A nanobody against a bacterial pyrroloquinoline quinone biosynthesis protein

A phenylalanine on one of the target's helices marks this site, forming a hydrophobic patch with nearby leucine, isoleucine, alanine and methionine side chains. The target was a bacterial pyrroloquinoline quinone biosynthesis protein, possibly a single domain of it, and the binder was a 115-residue nanobody. All structures and binding effects described here were inferred by computation, and none was observed experimentally.

Target sequence: MKRNSDFMLRDIAGEVVLVPTGQATQQFNGLITLNEVAAFIWKNLDEAGTREQLVKMILDEFEVDQKTAEADVDGFINALKEHDMIVE

Starting nanobody: QVQLQESGGGLVQPGGSLRLSCAASGSITSFLSMGWYRQPPGKQREWVATINVFGGIRYADSVKGRFAISRDNAKNTVYLQMNDLKPEDTAVYYCNAERGIAESWGQGTQVTVSS

Modelled complex:
């Protein structure tokens, strides 16, 4: 899986956001704020390529257990799929 | 069509707290954003707080530091914890959910802050 290239990551006024571009502007009417964990997953999504690698990266970066890391990764990936923000 | 139902409103003294709930009839992860608006007596509806599916949160300046928005995807519910309530917080509070330009609204719950 990899990120939809129609979303550009920006840091604006201390907030990490996704800026819709191209085709994405037809479905999204503004900036999409990401929390710290969500921003980390997005930044590493293409390099990780898989759910399992994302979970490993989360466990290495944050003070969380396996179940929490899996739930966070699964929830974020499902939301990205639901809103056409990743390509499988 | 997902339906939204607010609850938790009521009468409270200044300085008090209330917790509003917005229960959805379906999955709330299908909306990019959910939030709260309020309509004070005799005024136009105004934005209060928003939480998106990625955990991004924003507040109106008038409530920042006093109100906290959260979501529970398993219960399909969004919450608004309102602390240090003031008479100017008196309003009908509405839950809103957005996907692109499509919106769903609840029926509203009355919050009255009065001594």
């Amino acid at each position: 899986m990899k990120r939809n290239s129609d979303f550009m990551l920006r840091d604006i006024a201390g907030e990490v956001v996704l800026v819709p571009t191209g085709q994405a502007t037809q479905q999204f009417n503004g900036l999409i704020t990401l929390n710290e964990v969500a921003a980390f997953i997005w930044k590493n999504l293409d390099e990780a390529g898989t759910r399992e690698q994302l979970v490993k990266m989360i466990l290495d970066e944050f003070e969380v257990d396996q179940k929490t890391a899996e739930a966070d990764v699964d929830g974020f990936i499902n939301a990205l799929k639901e809103h056409d923000m990743i390509v499988e | 069509q997902v339906q939204l139902q607010e609850s938790g409103g009521g009468l409270v003294q200044p300085g008090g707290s209330l917790r509003l709930s917005c229960a959805a009839s379906g999955s709330i992860t299908s909306f990019l954003s959910m939030g709260w608006y309020r309509q004070p007596p005799g005024k136009q509806r105004e934005w209060v707080a928003t939480i998106n599916v990625f955990g991004g949160i924003r507040y109106a300046d008038s409530v920042k530091g006093r109100f906290a928005i959260s979501r529970d995807n398993a219960k399909n519910t969004v919450y608004l914890q309102m602390n240090d309530l003031k008479p100017e917080d008196t309003a009908v509070y509405y839950c809103n959910a957005e996907r692109g330009i499509a919106e769903s609204w609840g029926q509203g719950t009355q919050v009255t802050v009065s001594s």

Numbering runs sequentially along each chain and follows no antibody scheme. All substitutions were in the binder. At the start, its CDR2 loop set Phe54 against the target's Ile32, Leu34, Phe76, Ala79, Leu80 and Met85, while Val53 touched target Ala79 and Asn52 hydrogen-bonded to the backbone of target Thr33. In CDR1, Leu32 rested on target Phe28 and the Thr29 backbone bonded to target His83. From CDR3, Arg99 formed a salt bridge with target Glu82.

Gly56Phe made computed binding go down relative to the starting design. This CDR2 glycine had only grazed the target's Thr33 and Asn35, and the mutant could not be placed reliably. There may have been too little room for a ring so close to the target.

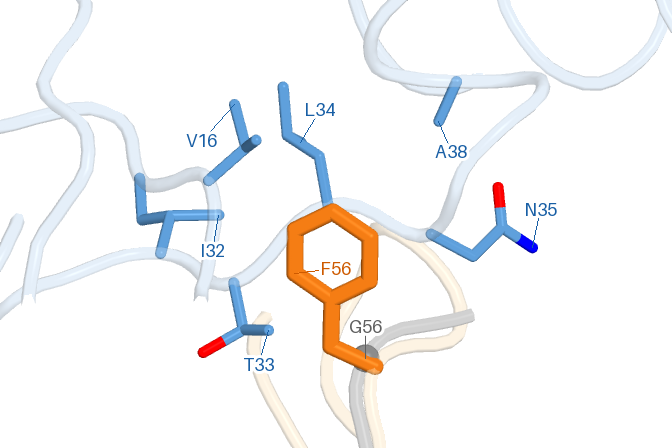
Gly56Phe overlaid on the earlier pose near target Thr33, Leu34 and Asn35, with the old residue gray, the new side chain orange and target residues blue. Throughout, dashed lines are the polar contacts of just the one model drawn; only those that persist from model to model count as bonds in the text.

Ser30Arg + Gly56Val gave a predicted loss. Ser30, in CDR1, had sat at the fringe of the target's Glu82 and His83. An arginine might pair with that glutamate, but no dependable pose emerged, and its effect could not be separated from that of the branched valine.

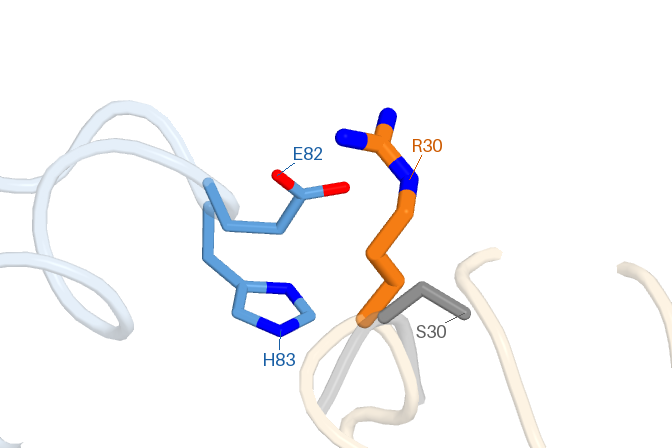
Ser30Arg overlaid on the earlier pose beside target Glu82 and His83.

With Asn52Met + Gly56Thr + Glu98Lys, the modelled interaction got weaker, and the binding position was uncertain. Methionine could not reproduce the side-chain hydrogen bond from Asn52 to target Thr33, and threonine added bulk at 56. Glu98, in CDR3, had made no lasting contact. Any of the three could have contributed.

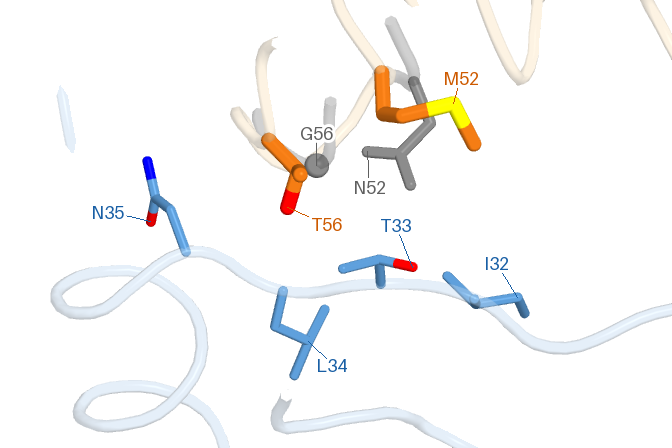
Gly56Thr and Asn52Met near target Ile32, Thr33, Leu34 and Asn35.

Ile101Lys came out ahead in the prediction and became the best design so far. The CDR3 isoleucine had no stable partner, whereas lysine lay against the target's Asn29. A flexible chain with a charged tip plausibly suited this polar loop better.

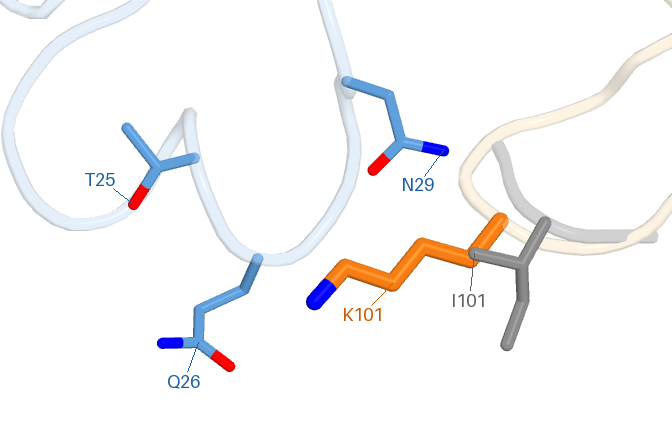
Ile101Lys with target Thr25, Gln26 and Asn29.

Gly55His + Ala102Arg brought a further predicted gain, and both were kept. Histidine, like glycine before it, only brushed target Asn35, and neither residue at 102 engaged the target steadily. Elsewhere, binder Thr29 gained a hydrogen bond to target Glu82, and Arg99 exchanged a bond to the Glu82 backbone for packing on target His83. Lys101 lost its contact with target Asn29. The contacts did not reveal which substitution helped.

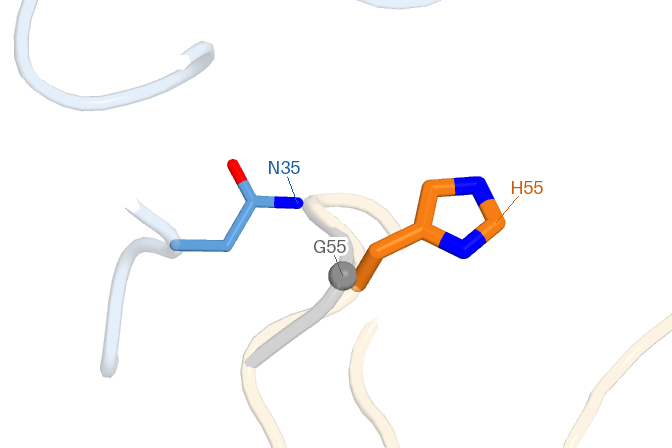
Gly55His beside target Asn35.

Computed binding went up with Asn52Tyr + Phe54Leu + Arg99Lys, and all three were carried forward. Tyr52 replaced a hydrogen bond with packing against the target's Ile32 and Thr33. Leu54 stayed in the hydrophobic patch and made a backbone hydrogen bond with target Asn35, but fell short of Ala79 and Met85. Lys99 preserved arginine's bond and packing with target His83 and also reached Phe28. Around them, binder Leu32 picked up target His83, His55 settled against target Asn35 and Phe76, and Val53 left target Ala79. The gain belonged to the set as a whole.

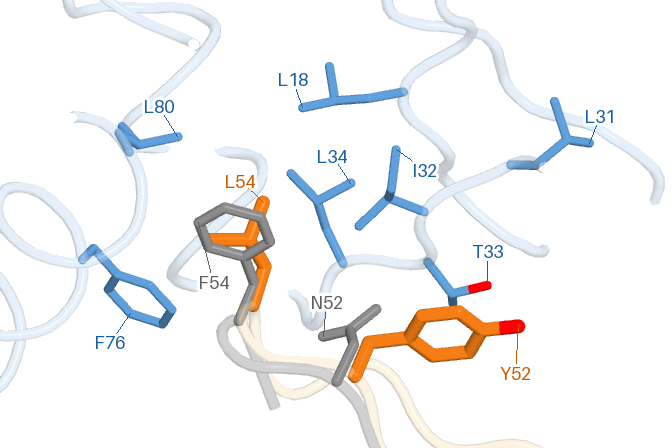
Phe54Leu and Asn52Tyr among target Ile32, Thr33, Leu34, Phe76 and Leu80.

Leu32Ile + Leu54Phe strengthened the modelled interaction and became the best design so far. Binder Ile32 met the same target residues as leucine had: Phe28, Ile32 and His83. The restored Phe54 regained target Ala79 and Met85 while keeping the backbone bond to Asn35, though His55 lost touch with target Phe76. Fuller coverage of the patch was the likelier explanation, but the two substitutions were not tested apart.

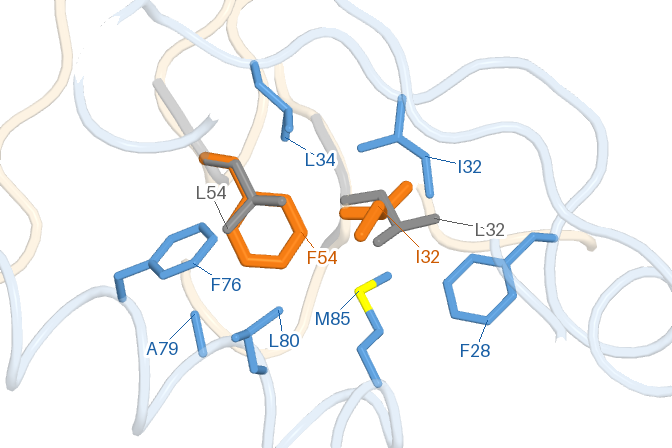
Leu54Phe and Leu32Ile with target Phe28, Ile32, Leu34, Phe76, Ala79, Leu80 and Met85.

Tyr52Asn + Lys99Arg, a return to the starting residues at both positions, came out behind in the prediction. Asn52 recovered its bond to target Thr33, Val53 returned to target Ala79, and Arg99 bonded to target Gln27 and His83 but missed Phe28. Gone were the tyrosine packing, the His55 contact with target Asn35, and two backbone hydrogen bonds, from Phe54 to target Asn35 and from Gly56 to target Thr33. This suggested that Tyr52, Lys99 or both helped seat CDR2 against the target's backbone.

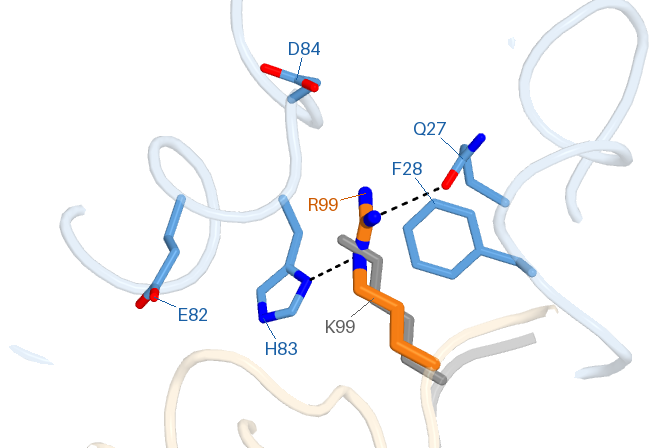
Lys99Arg with target Gln27, Phe28, Glu82 and His83.

Phe31Gly + Gly100Ala caused a large predicted loss and left no trustworthy pose. Binder Phe31 had scarcely contacted target His83, although its ring may have supported the shape of CDR1. Gly100 had bonded through its backbone to target Asn29. Either loop could have been disturbed.

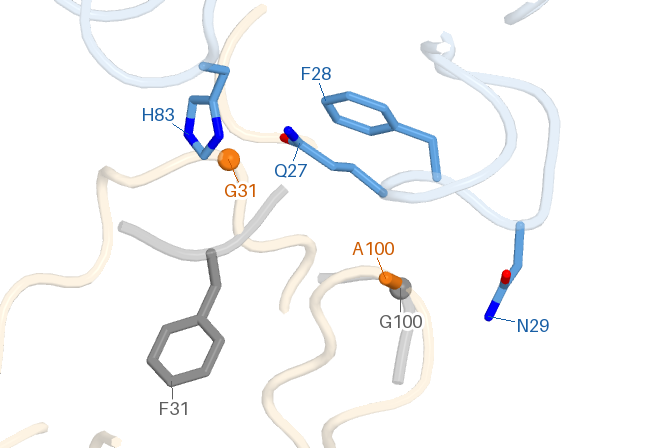
Gly100Ala and Phe31Gly overlaid on the earlier pose near target Gln27, Phe28, Asn29 and His83.

Computed binding dropped sharply with Ser30Asp + Tyr52Leu, and the placement was again unresolved. Aspartate put a negative charge near the target's Glu82, while leucine removed the broad ring that had covered target Ile32 and Thr33. Both were plausible costs.

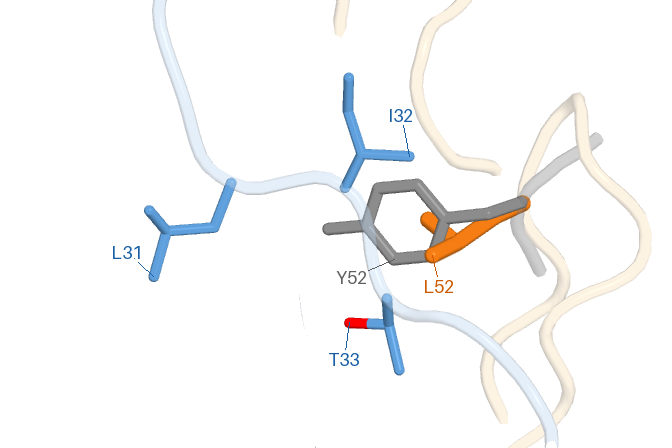
Tyr52Leu beside target Leu31, Ile32 and Thr33.

Ser30Asn + Phe54Arg fell far behind in the prediction, with no convincing pose. Asparagine was a modest change at the rim, whereas arginine brought a charge to the position that filled the hydrophobic patch. Arg54 was therefore the more likely cause, though it was not tested alone.

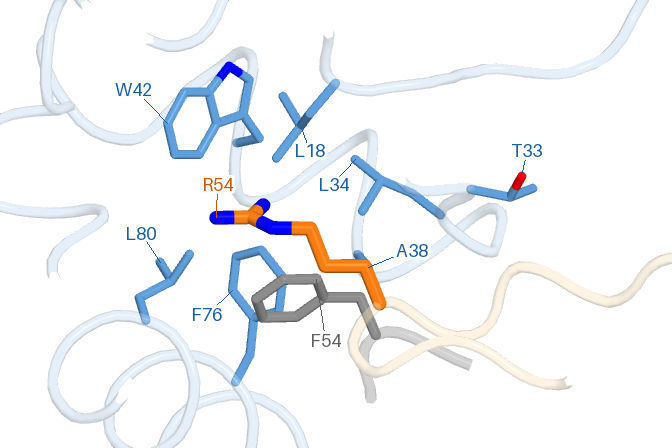
Phe54Arg overlaid on the earlier pose among target Leu18, Leu34, Trp42, Phe76 and Leu80.

Gly100Pro made the modelled interaction much weaker. Proline packed against the target's Gln27 and Phe28, but the backbone bond to Asn29 disappeared, and the neighbouring Lys99 lost target Phe28 and His83. Proline's rigid ring and missing amide hydrogen probably restricted how CDR3 could meet the target.

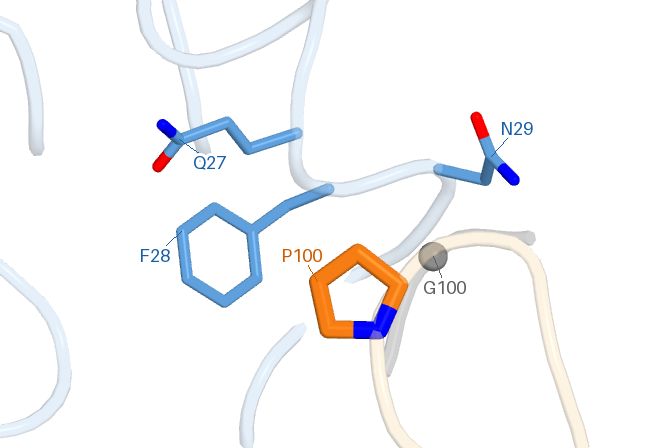
Gly100Pro beside target Gln27, Phe28 and Asn29.

For Ser30Thr + Tyr52His, the predicted loss was large. Locally little changed: Thr30 stayed at the edge of target Glu82 and His83, and His52 still lay on target Ile32 and Thr33. Lys99, however, lost its hold on target Phe28 and His83. The smaller, more polar ring may have packed less well, but the contacts did not fully explain the size of the drop.

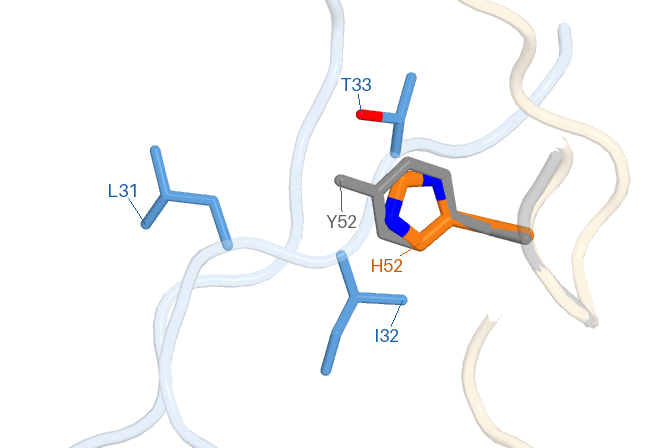
Tyr52His beside target Leu31, Ile32 and Thr33.

Tyr52Gly + Gly56Gln sent computed binding steeply down. Position 52 no longer held a contact with the target. Gln56 lay on the target's Thr33 and Leu34 but lacked the backbone bond that glycine had made to Thr33. The new packing apparently could not replace the ring and that bond.

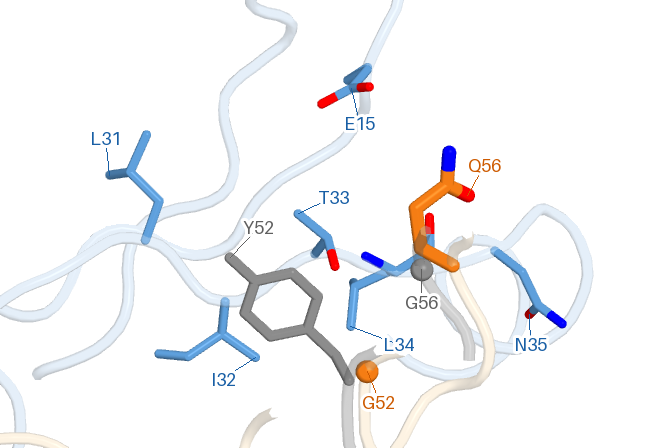
Gly56Gln and Tyr52Gly near target Glu15, Ile32, Thr33, Leu34 and Asn35.

The modelled interaction was far weaker with Tyr52Arg + Lys99Met, and no pose could be assigned with confidence. Arginine replaced an aromatic ring with a charged chain next to target Ile32. Methionine kept roughly the reach of lysine but had no amino group to bond with target His83. Their separate costs remained unknown.

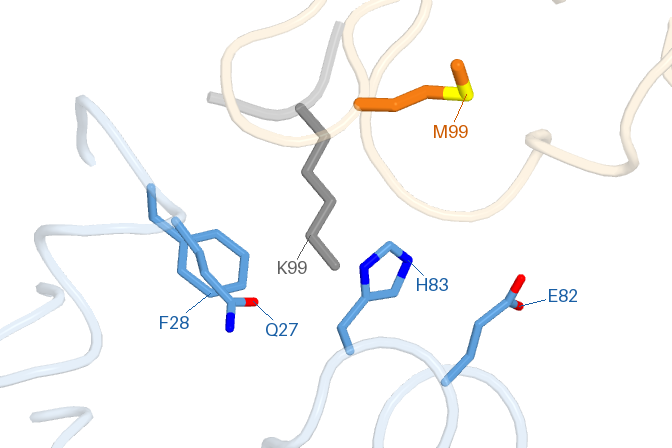
Lys99Met overlaid on the earlier pose near target Gln27, Phe28, Glu82 and His83.

Gly56Thr on its own produced a large predicted loss and an unreliable pose. In the best design so far, Gly56 bonded backbone to backbone with target Thr33. As with the earlier substitutions here, a side chain probably hindered that close approach or disfavored a loop conformation open to glycine.

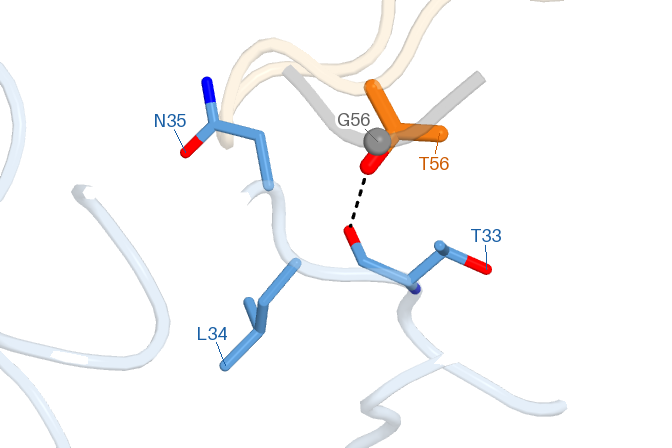
Gly56Thr beside target Thr33, Leu34 and Asn35.

Gly100Gln left computed binding about level and was not adopted. In place of the backbone bond to target Asn29, glutamine packed against and hydrogen-bonded to target Gln27. Lys101 gained packing on target Gln26 and Gln27 and a bond to the Thr25 backbone, while Lys99 lost target Phe28 and His83. CDR3 appeared to have traded one set of contacts for another of similar value, which proline had not managed.

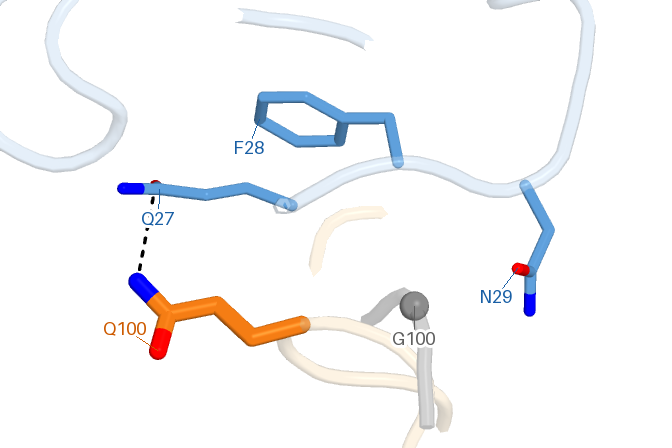
Gly100Gln beside target Gln27, Phe28 and Asn29.

The best design overall was the one reached with Leu32Ile + Leu54Phe. It differed from the start by Leu32Ile + Asn52Tyr + Gly55His + Arg99Lys + Ile101Lys + Ala102Arg, came out far ahead of it in the prediction, and had a confidently modelled interface.

Final nanobody: QVQLQESGGGLVQPGGSLRLSCAASGSITSFISMGWYRQPPGKQREWVATIYVFHGIRYADSVKGRFAISRDNAKNTVYLQMNDLKPEDTAVYYCNAEKGKRESWGQGTQVTVSS

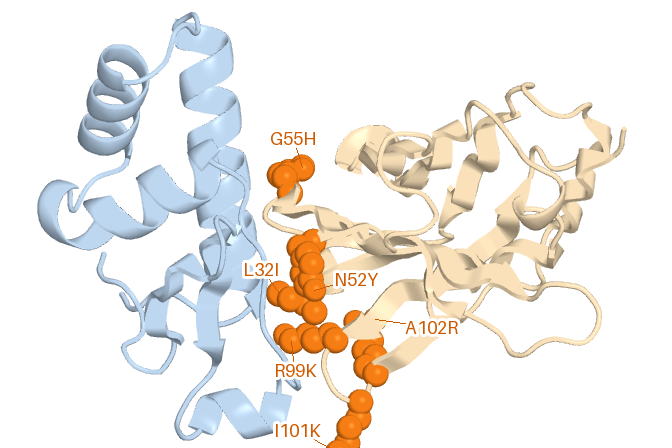
The whole final complex, with the target pale blue, the binder pale orange and the side chains that differ from the start as orange spheres.

Taken together, the predictions favored an interface centred on CDR2. It had a large hydrophobic side chain at binder position 54, preferably phenylalanine, in the patch around target Phe76, and tyrosine at 52 over target Ile32 and Thr33. Glycine at 56 went with close backbone pairing along the target's Thr33 to Asn35. Alongside, His55 packed on target Asn35, and the unchanged Arg58 formed a salt bridge with target Glu15.

Around the target's Phe28 and His83, the predictions favored an aliphatic residue at binder position 32, lysine at 99 for packing and hydrogen bonding, and Thr29 bonding to target Glu82 and His83. Position 100 accepted glycine or glutamine, and lysine was preferred to isoleucine at 101. The clearest things to avoid were a side chain at 56 and proline at 100. Charge at 54 and replacement of Tyr52, Ser30 or Phe31 also accompanied predicted losses, but only in combination with other substitutions, so those cautions were less certain.